User: Which surface does this minibinder cover on its target, a phosphoribosyltransferase domain-containing protein from Actinomycetes?

Target: MLFNDRDDAGRRLAEALRSYGARHPVVLGLPRGGVPVAFHVAQELDAPLDVVVVRKLGVPGHRELAFGALGEGGVRVINEDVVRRGGLRPQDMAEVERTETASLVDQAHRFRAGRPRLPVAGRTAILVDDGVATGATAAAACEVVRAQGATHIVMATPVAPPDAAARLSASADELVCLSTPPAFSSVGQWYRDFSQTPDSVVIALLAARSPGPTPDPPAGDRHPP

Starting binder: LGPDEEYLRIVRKTYGGEDVLEITYERPGLKLVFLVLAENAEENVLEALALIHEIAEAHRARR

Predicted starting complex, target first:
């Protein structure tokens, strides 16, 4: 399946997710390119929209491997198997975590432009990306959002290869995927126009859904379990 | 859905002017929804079912 652009892919994904509106979900786009796609989903479902900001914690010397992920709200997810197999020491991990925490804060600040983070505790969260290559970032986002208190995770994307779809099914409660091509080189090959999404577009799309319905009060985010 | 039940549904739908098959597989703790073009439905359905089988087997082994 070939998409003209992210707006085309977003409209098609939104149509496939139409029945999910009854769950009163929150819709979270993976920045940057996932946000235009997520915007159409949020509009279709009459749902609030936010960005989900995550940082993978790369193994020192093997940056392609992650020992965990960080999310907003002080959320930290650690893969204990990777820590053990990699022989990672606490000081090595702390240095990576410090660096990625700074990046997380900067990224979230830029996209929200002073707007508060959308609470996810107790909610169904629909996570959206414009396509998934390895699934590592999207899986990390699912794990972070669950640690933030979302009770049901739907991962939705226009396109992913079979291996990435399999990975996502382990991190999400539901997976919705419009195409799972076995011959997959990059996300962009499935789009006629895959231009980079500027920060200004992300900010504008988030603002356009800001007056939408207010989710449940953030009390769940403030209470210990 | 009961704790021992599995569910597989294929429904023909129109999305964005395209004729598609929506394939839903569900069991306790796992739900998969794939859309495939109704054009070449036999091949596209078989590919989706193979993927569903692979994911479901991995899920059973972990649970």
């Amino acid at each position: 399946m070939l998409f003209n652009d992210r707006d085309d892919a977003g409209r098609r994904l939104a149509e496939a997710l139409r029945s999910y509106g009854a769950r009163h979900p929150v819709v979270l786009g993976l920045p940057r390119g996932g946000v235009p796609v997520a915007f159409h989903v949020a509009q279709e479902l009459d749902a609030p929209l936010d960005v989900v900001v995550v940082r993978k914690l790369g193994v020192p010397g093997h940056r392609e491997l992650a020992f965990g992920a960080l999310g907003e709200g002080g959320v930290r997810v650690i893969n204990e198997d990777v820590v053990r197999r990699g022989g990672l020491r606490p000081q090595d991990m702390a240095e990576v975590e410090r660096t990625e925490t700074a990046s997380l804060v900067d990224q979230a600040h830029r996209f929200r432009a002073g707007r508060p983070r959308l609470p996810v505790a107790g909610r169904t969260a629909i996570l959206v990306d414009d396509g998934v290559a390895t699934g590592a970032t999207a899986a990390a986002a699912c794990e972070v959002v669950r640690a933030q208190g979302a009770t049901h995770i739907v991962m939705a994307t226009p396109v992913a290869p079979p291996d990435a779809a399999a990975r996502l099914s382990a991190s999400a409660d539901e997976l919705v995927c419009l195409s799972t091509p076995p011959a997959f080189s990059s996300v962009g090959q499935w789009y006629r126009d895959f231009s980079q999404t500027p920060d200004s577009v992300v900010i504008a799309l988030l603002a356009a859904r800001s007056p939408g319905p207010t989710p449940d009060p953030p009390a769940g985010d403030r209470h210990p379990p | 859905l009961g704790p021992d039940e599995e569910y597989l549904r294929i429904v023909r739908k129109t999305y964005g002017g395209e004729d598609v098959l929506e394939i839903t597989y569900e069991r306790p703790g796992l739900k998969l929804v794939f859309l495939v073009l109704a054009e070449n439905a036999e091949e596209n359905v078989l590919e989706a079912l193979a993927l569903i089988h692979e994911i479901a087997e991995a899920h059973r082994a972990r649970r």

Reply: It covers the edge of a target sheet, pairing its third strand with the stretch from Asp173 to Cys177, and reaches the helices on either side. All structures and outcomes here are computed predictions, not measurements. Each step makes replacements in the parent, the best binder so far.

User: Binder Phe34, in strand 3, rests against target Leu175, Cys177 and Thr180. Give me a call on F34W: keep, cut, or indifferent?

Reply: Cut; predicted binding worsens. The variant has no reliable placement, perhaps because the larger ring doesn't fit.

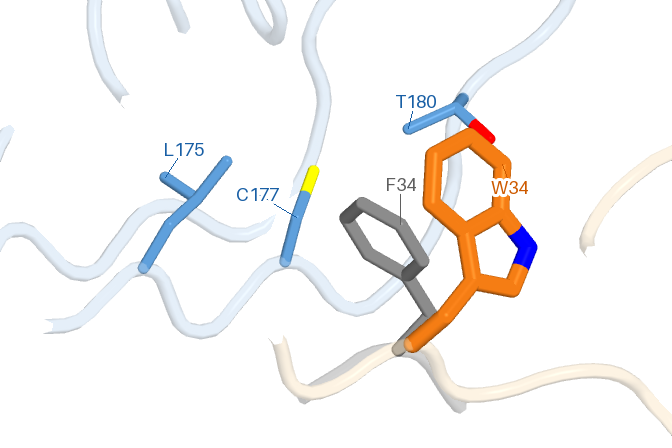
F34W laid onto the parent's pose, with the old side chain gray, the new one orange, and target Leu175, Cys177 and Thr180 blue. Dashes in these pictures mark polar contacts in a single prediction; the text goes by what most predictions agree on, which may be fewer bonds.

User: Next door, Leu35 touches target Leu178 and makes a backbone hydrogen bond with Cys177. How does L35W compare with the parent?

Reply: It far outperforms it in predicted affinity and becomes the parent. Trp35 keeps those contacts and reaches target Arg12, Glu15 and Ala16, probably burying more surface. Binder Tyr15 shifts from target Ala16 to Arg12.

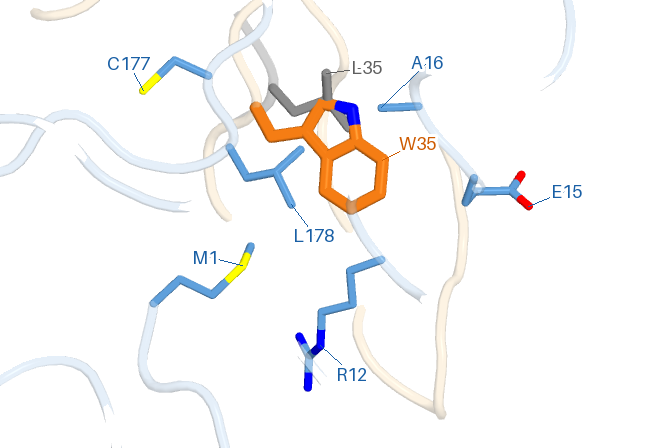
L35W beside target Arg12, Glu15, Ala16, Cys177 and Leu178.

User: Glu22, in binder strand 2, only grazes target Ala16. Is E22N bad news?

Reply: Yes, modelled binding suffers greatly. Asn22 has no lasting target contact, and the contacts don't explain so large a loss.

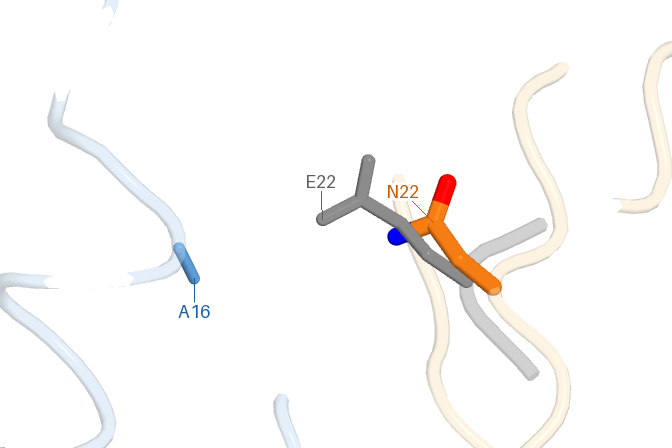
E22N near target Ala16.

User: Binder Trp35 spans target Arg12, Glu15, Ala16 and Leu178. Is binding lower or higher after W35F?

Reply: Higher, by prediction, so it carries forward. Phe35 lies against target Ala16 and Leu178, and binder Tyr15 regains Ala16. The smaller ring may share this patch better with Tyr15.

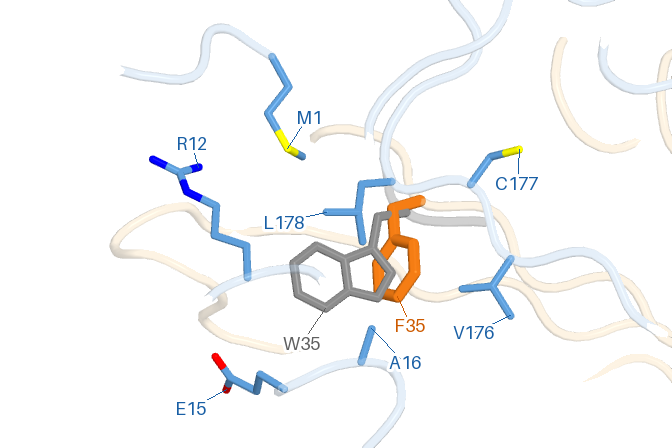
W35F among target Arg12, Glu15, Ala16 and Leu178.

User: On the binder helix, Ile55 meets target Ala166 and Ser169, and Arg62 meets Ala170. Does I55M/R62F leave binding intact?

Reply: No, it is predicted to impair binding severely. No dependable complex emerges, and neither replacement can be blamed alone.

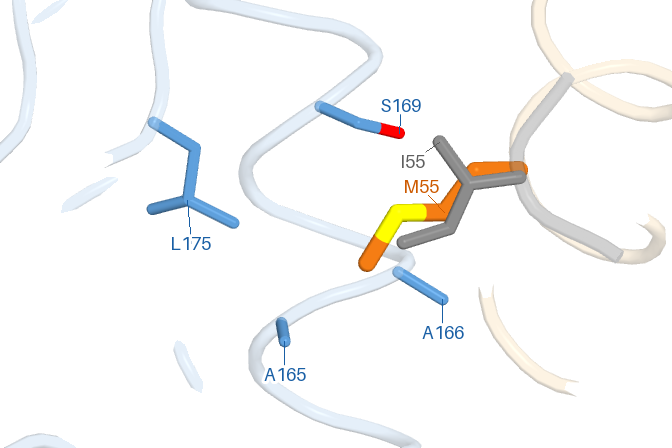
I55M with target Ala165, Ala166, Ser169 and Leu175.

User: What's your call on E47D/I55V? It changes the same isoleucine and helix residue Glu47, which skims target Pro182.

Reply: Cut; computed binding worsens sharply. Asp47 holds no contact, Val55 touches target Ala165 and Ala166, and binder Leu30 and His59 now meet target Ser169. The helix may settle differently, through either replacement.

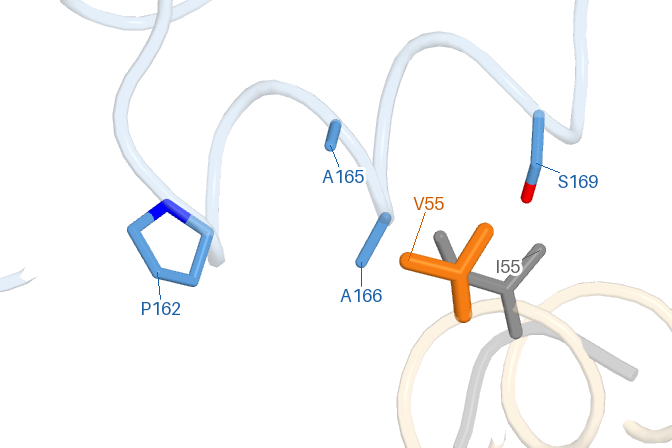
I55V with target Pro162, Ala165, Ala166 and Ser169.

User: Binder Lys31, in strand 3, pairs its backbone with target Asp173 and Leu175 and lies along Glu174, near the like-charged Arg23. How does K31H compare?

Reply: It falls far short of the parent in predicted affinity, with no trustworthy binding arrangement. A short, mostly neutral ring probably suits acidic Glu174 poorly.

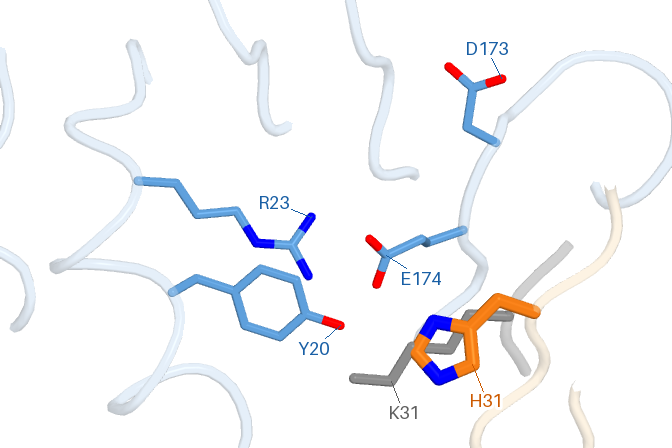
K31H near target Tyr20, Arg23, Asp173 and Glu174.

User: Is K31R, at that same lysine, bad news?

Reply: No, the prediction is neutral, and the parent stays. Arg31 keeps the contacts, adding a salt bridge to target Glu174 and a hydrogen bond to Tyr20. Repulsion from target Arg23 may limit their benefit.

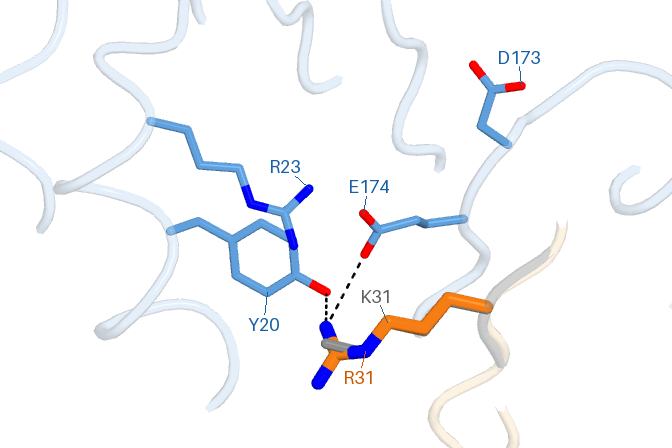
K31R near target Tyr20, Arg23, Asp173 and Glu174.

User: Binder Phe35 covers target Ala16 and Leu178. Is binding lower or higher after F35E?

Reply: Much lower in the prediction, which can't place the binder reliably. Burying a charge against these nonpolar residues is probably costly.

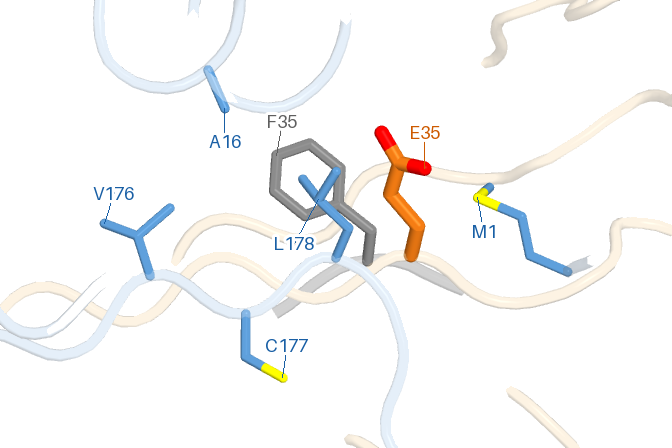
F35E beside target Ala16, Val176, Cys177 and Leu178.

User: Glu18, in binder strand 2, forms a salt bridge with target Arg12. Does E18D leave binding intact?

Reply: Yes, predicted binding is essentially untouched, and the parent stays. Asp18 keeps the bridge, so either acid seems to reach.

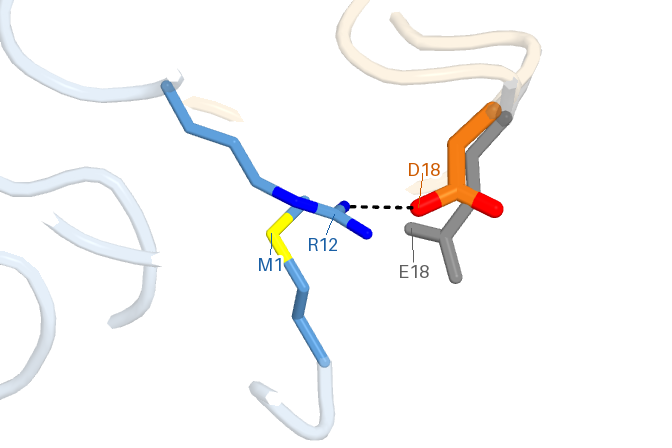
E18D with target Met1 and Arg12.

User: Back to binder Lys31, alongside target Glu174. Keep, cut, or indifferent on K31S?

Reply: Cut; expected binding drops steeply, and the docking is uncertain. Serine could make the same backbone bonds, which suggests the long, positive side chain matters.

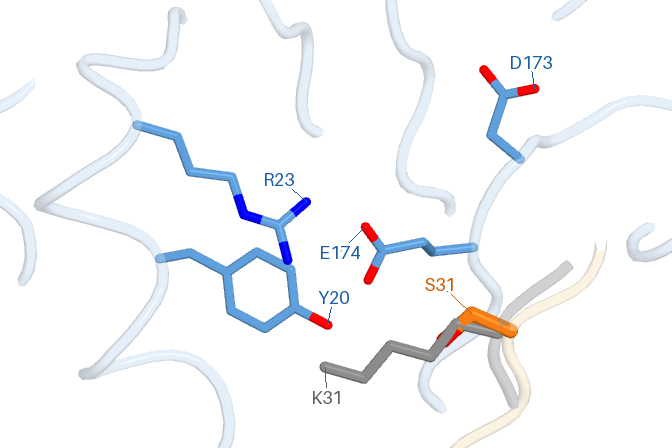
K31S near target Tyr20, Arg23, Asp173 and Glu174.

User: Binder Leu30, in strand 3, brushes target Ser169 and Asp173, while Arg62 leans on target Ala170. How does L30H/R62I compare?

Reply: It falls far below the parent in modelled affinity. His30 keeps the faint contacts, while Ile62 loses Ala170. That loss may contribute, but the replacements aren't separated.

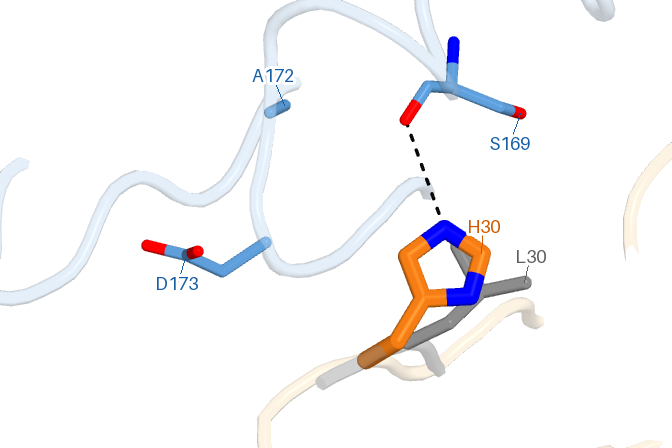
L30H beside target Ser169, Ala172 and Asp173.

User: Is K31H/F35T bad news? It changes the lysine on target Glu174 and the ring on target Ala16 and Leu178.

Reply: Yes, predicted binding suffers heavily, with no convincing complex. K31H does similar damage alone, so threonine's share is unknown.

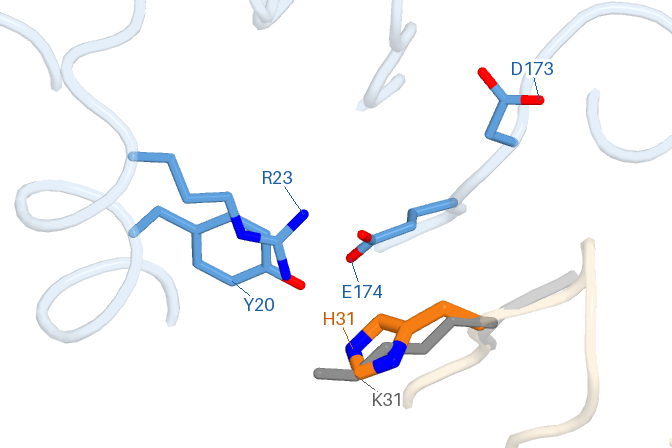
K31H laid onto the parent's pose, near target Tyr20, Arg23, Asp173 and Glu174.

User: Binder Tyr15, in strand 1, touches target Arg12, Glu15, Ala16 and Leu178, and hydrogen-bonds to Arg12's backbone. The binder's terminal Arg63 has no stable contact. Lower or higher after Y15I/R63Q?

Reply: Predicted binding is higher, and this becomes the parent. Ile15 retains packing against target Arg12, Glu15 and Ala16. Binder Gly16 gains a backbone hydrogen bond to target Glu15, and binder Leu30 takes over target Ser169 from Ile55. Gln63 stays free, so a closer fit around Ile15 is plausible, though no variant isolates it.

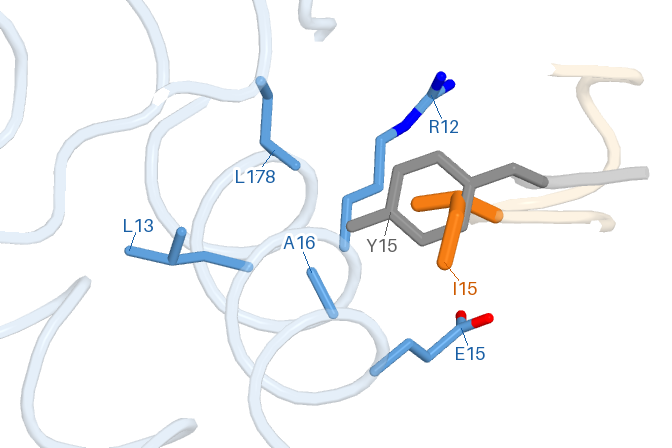
Y15I among target Arg12, Glu15, Ala16 and Leu178.

User: Does I15A/R62V leave binding intact, given Ile15 on that target helix and Arg62 on target Ala170?

Reply: No, it greatly impairs computed binding. Neither new residue holds a contact, and the binder sits differently. Shortening both side chains may remove support on both flanks.

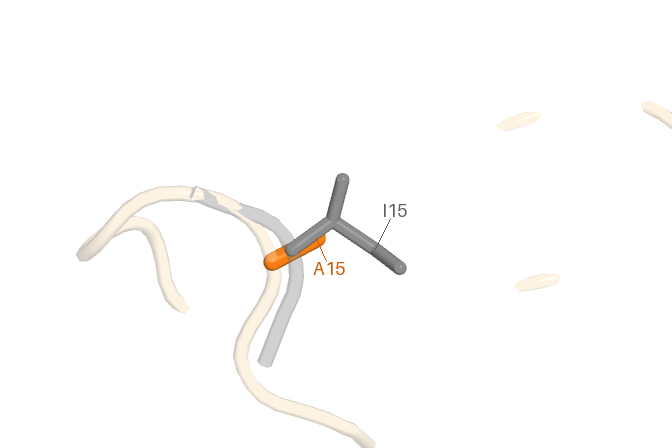
I15A with the parent laid onto the new pose and no target residue close enough to draw.

User: Binder Glu39 sits in a loop without persistent target contact. Your call on E39D?

Reply: Indifferent; predicted binding is flat, so the parent stays. Asp39 doesn't engage the target either, which is probably why.

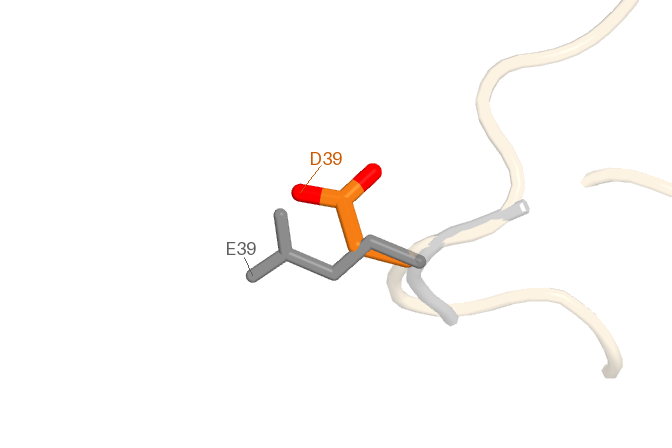
E39D, with no target residue near enough to show.

User: Binder Leu32, in strand 3, touches target Leu175, and Ile55 touches target Ala166. How does L32A/I55N compare?

Reply: It trails the parent badly in predicted affinity. Asn55 hydrogen-bonds to the backbone of target Pro162 and Ala166, but Ala32 hardly reaches Leu175. Binder Phe34 loses target Leu175 and Cys177, and binder Leu51 loses Thr180. The polar gains apparently can't repay the lost packing.

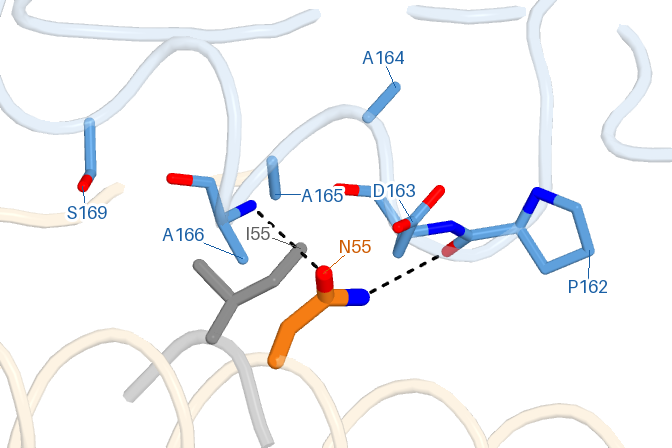
I55N with target Pro162, Asp163, Ala165 and Ala166.

User: Leu51, on the binder helix, contacts target Pro162 and Thr180. Is L51I bad news?

Reply: No, modelled binding is about the same, and the parent stays. Ile51 keeps only Pro162, suggesting that its contact with Thr180 is dispensable.

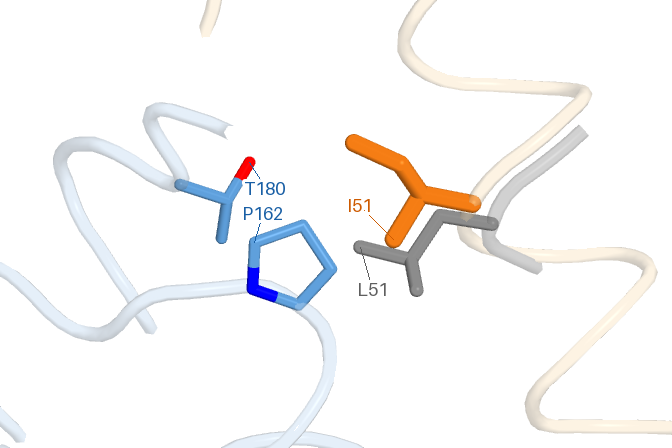
L51I beside target Pro162 and Thr180.

User: Which design comes out best, and what does this target want?

Reply: The best carries Y15I/L35F/R63Q and is predicted to bind far better than the start.

Its sequence: LGPDEEYLRIVRKTIGGEDVLEITYERPGLKLVFFVLAENAEENVLEALALIHEIAEAHRARQ

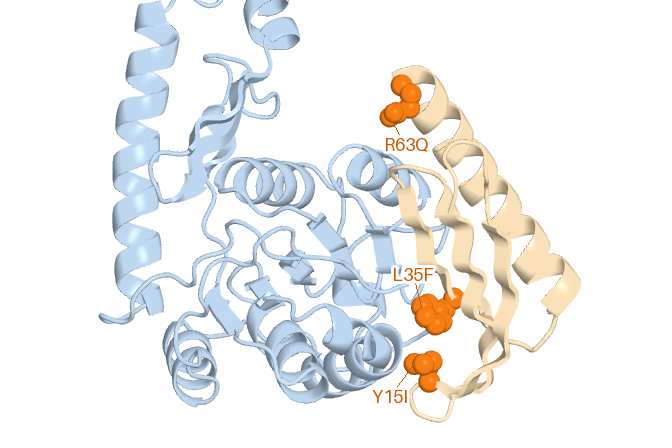
The final complex, with the target pale blue, the binder pale orange, and side chains that differ from the start as orange spheres.

The predictions favor a binder strand whose residues 31, 33 and 35 pair with the backbone of target Asp173, Leu175 and Cys177. Position 31 wants lysine or arginine beside target Glu174. Position 35 wants an aromatic ring over target Ala16 and Leu178, with phenylalanine ahead of tryptophan, a preference position 34 shares.

On the flanks, they favor a substantial hydrophobic residue at 15, leucine or isoleucine at 51, and either acid at 18. Leu30, Leu32, Ile55 and Arg62 look worth retaining, although that evidence, as for position 15, comes from paired replacements.

They argue against glutamate at 35, histidine or serine at 31, asparagine at 22, and trading nonpolar packing for extra hydrogen bonds.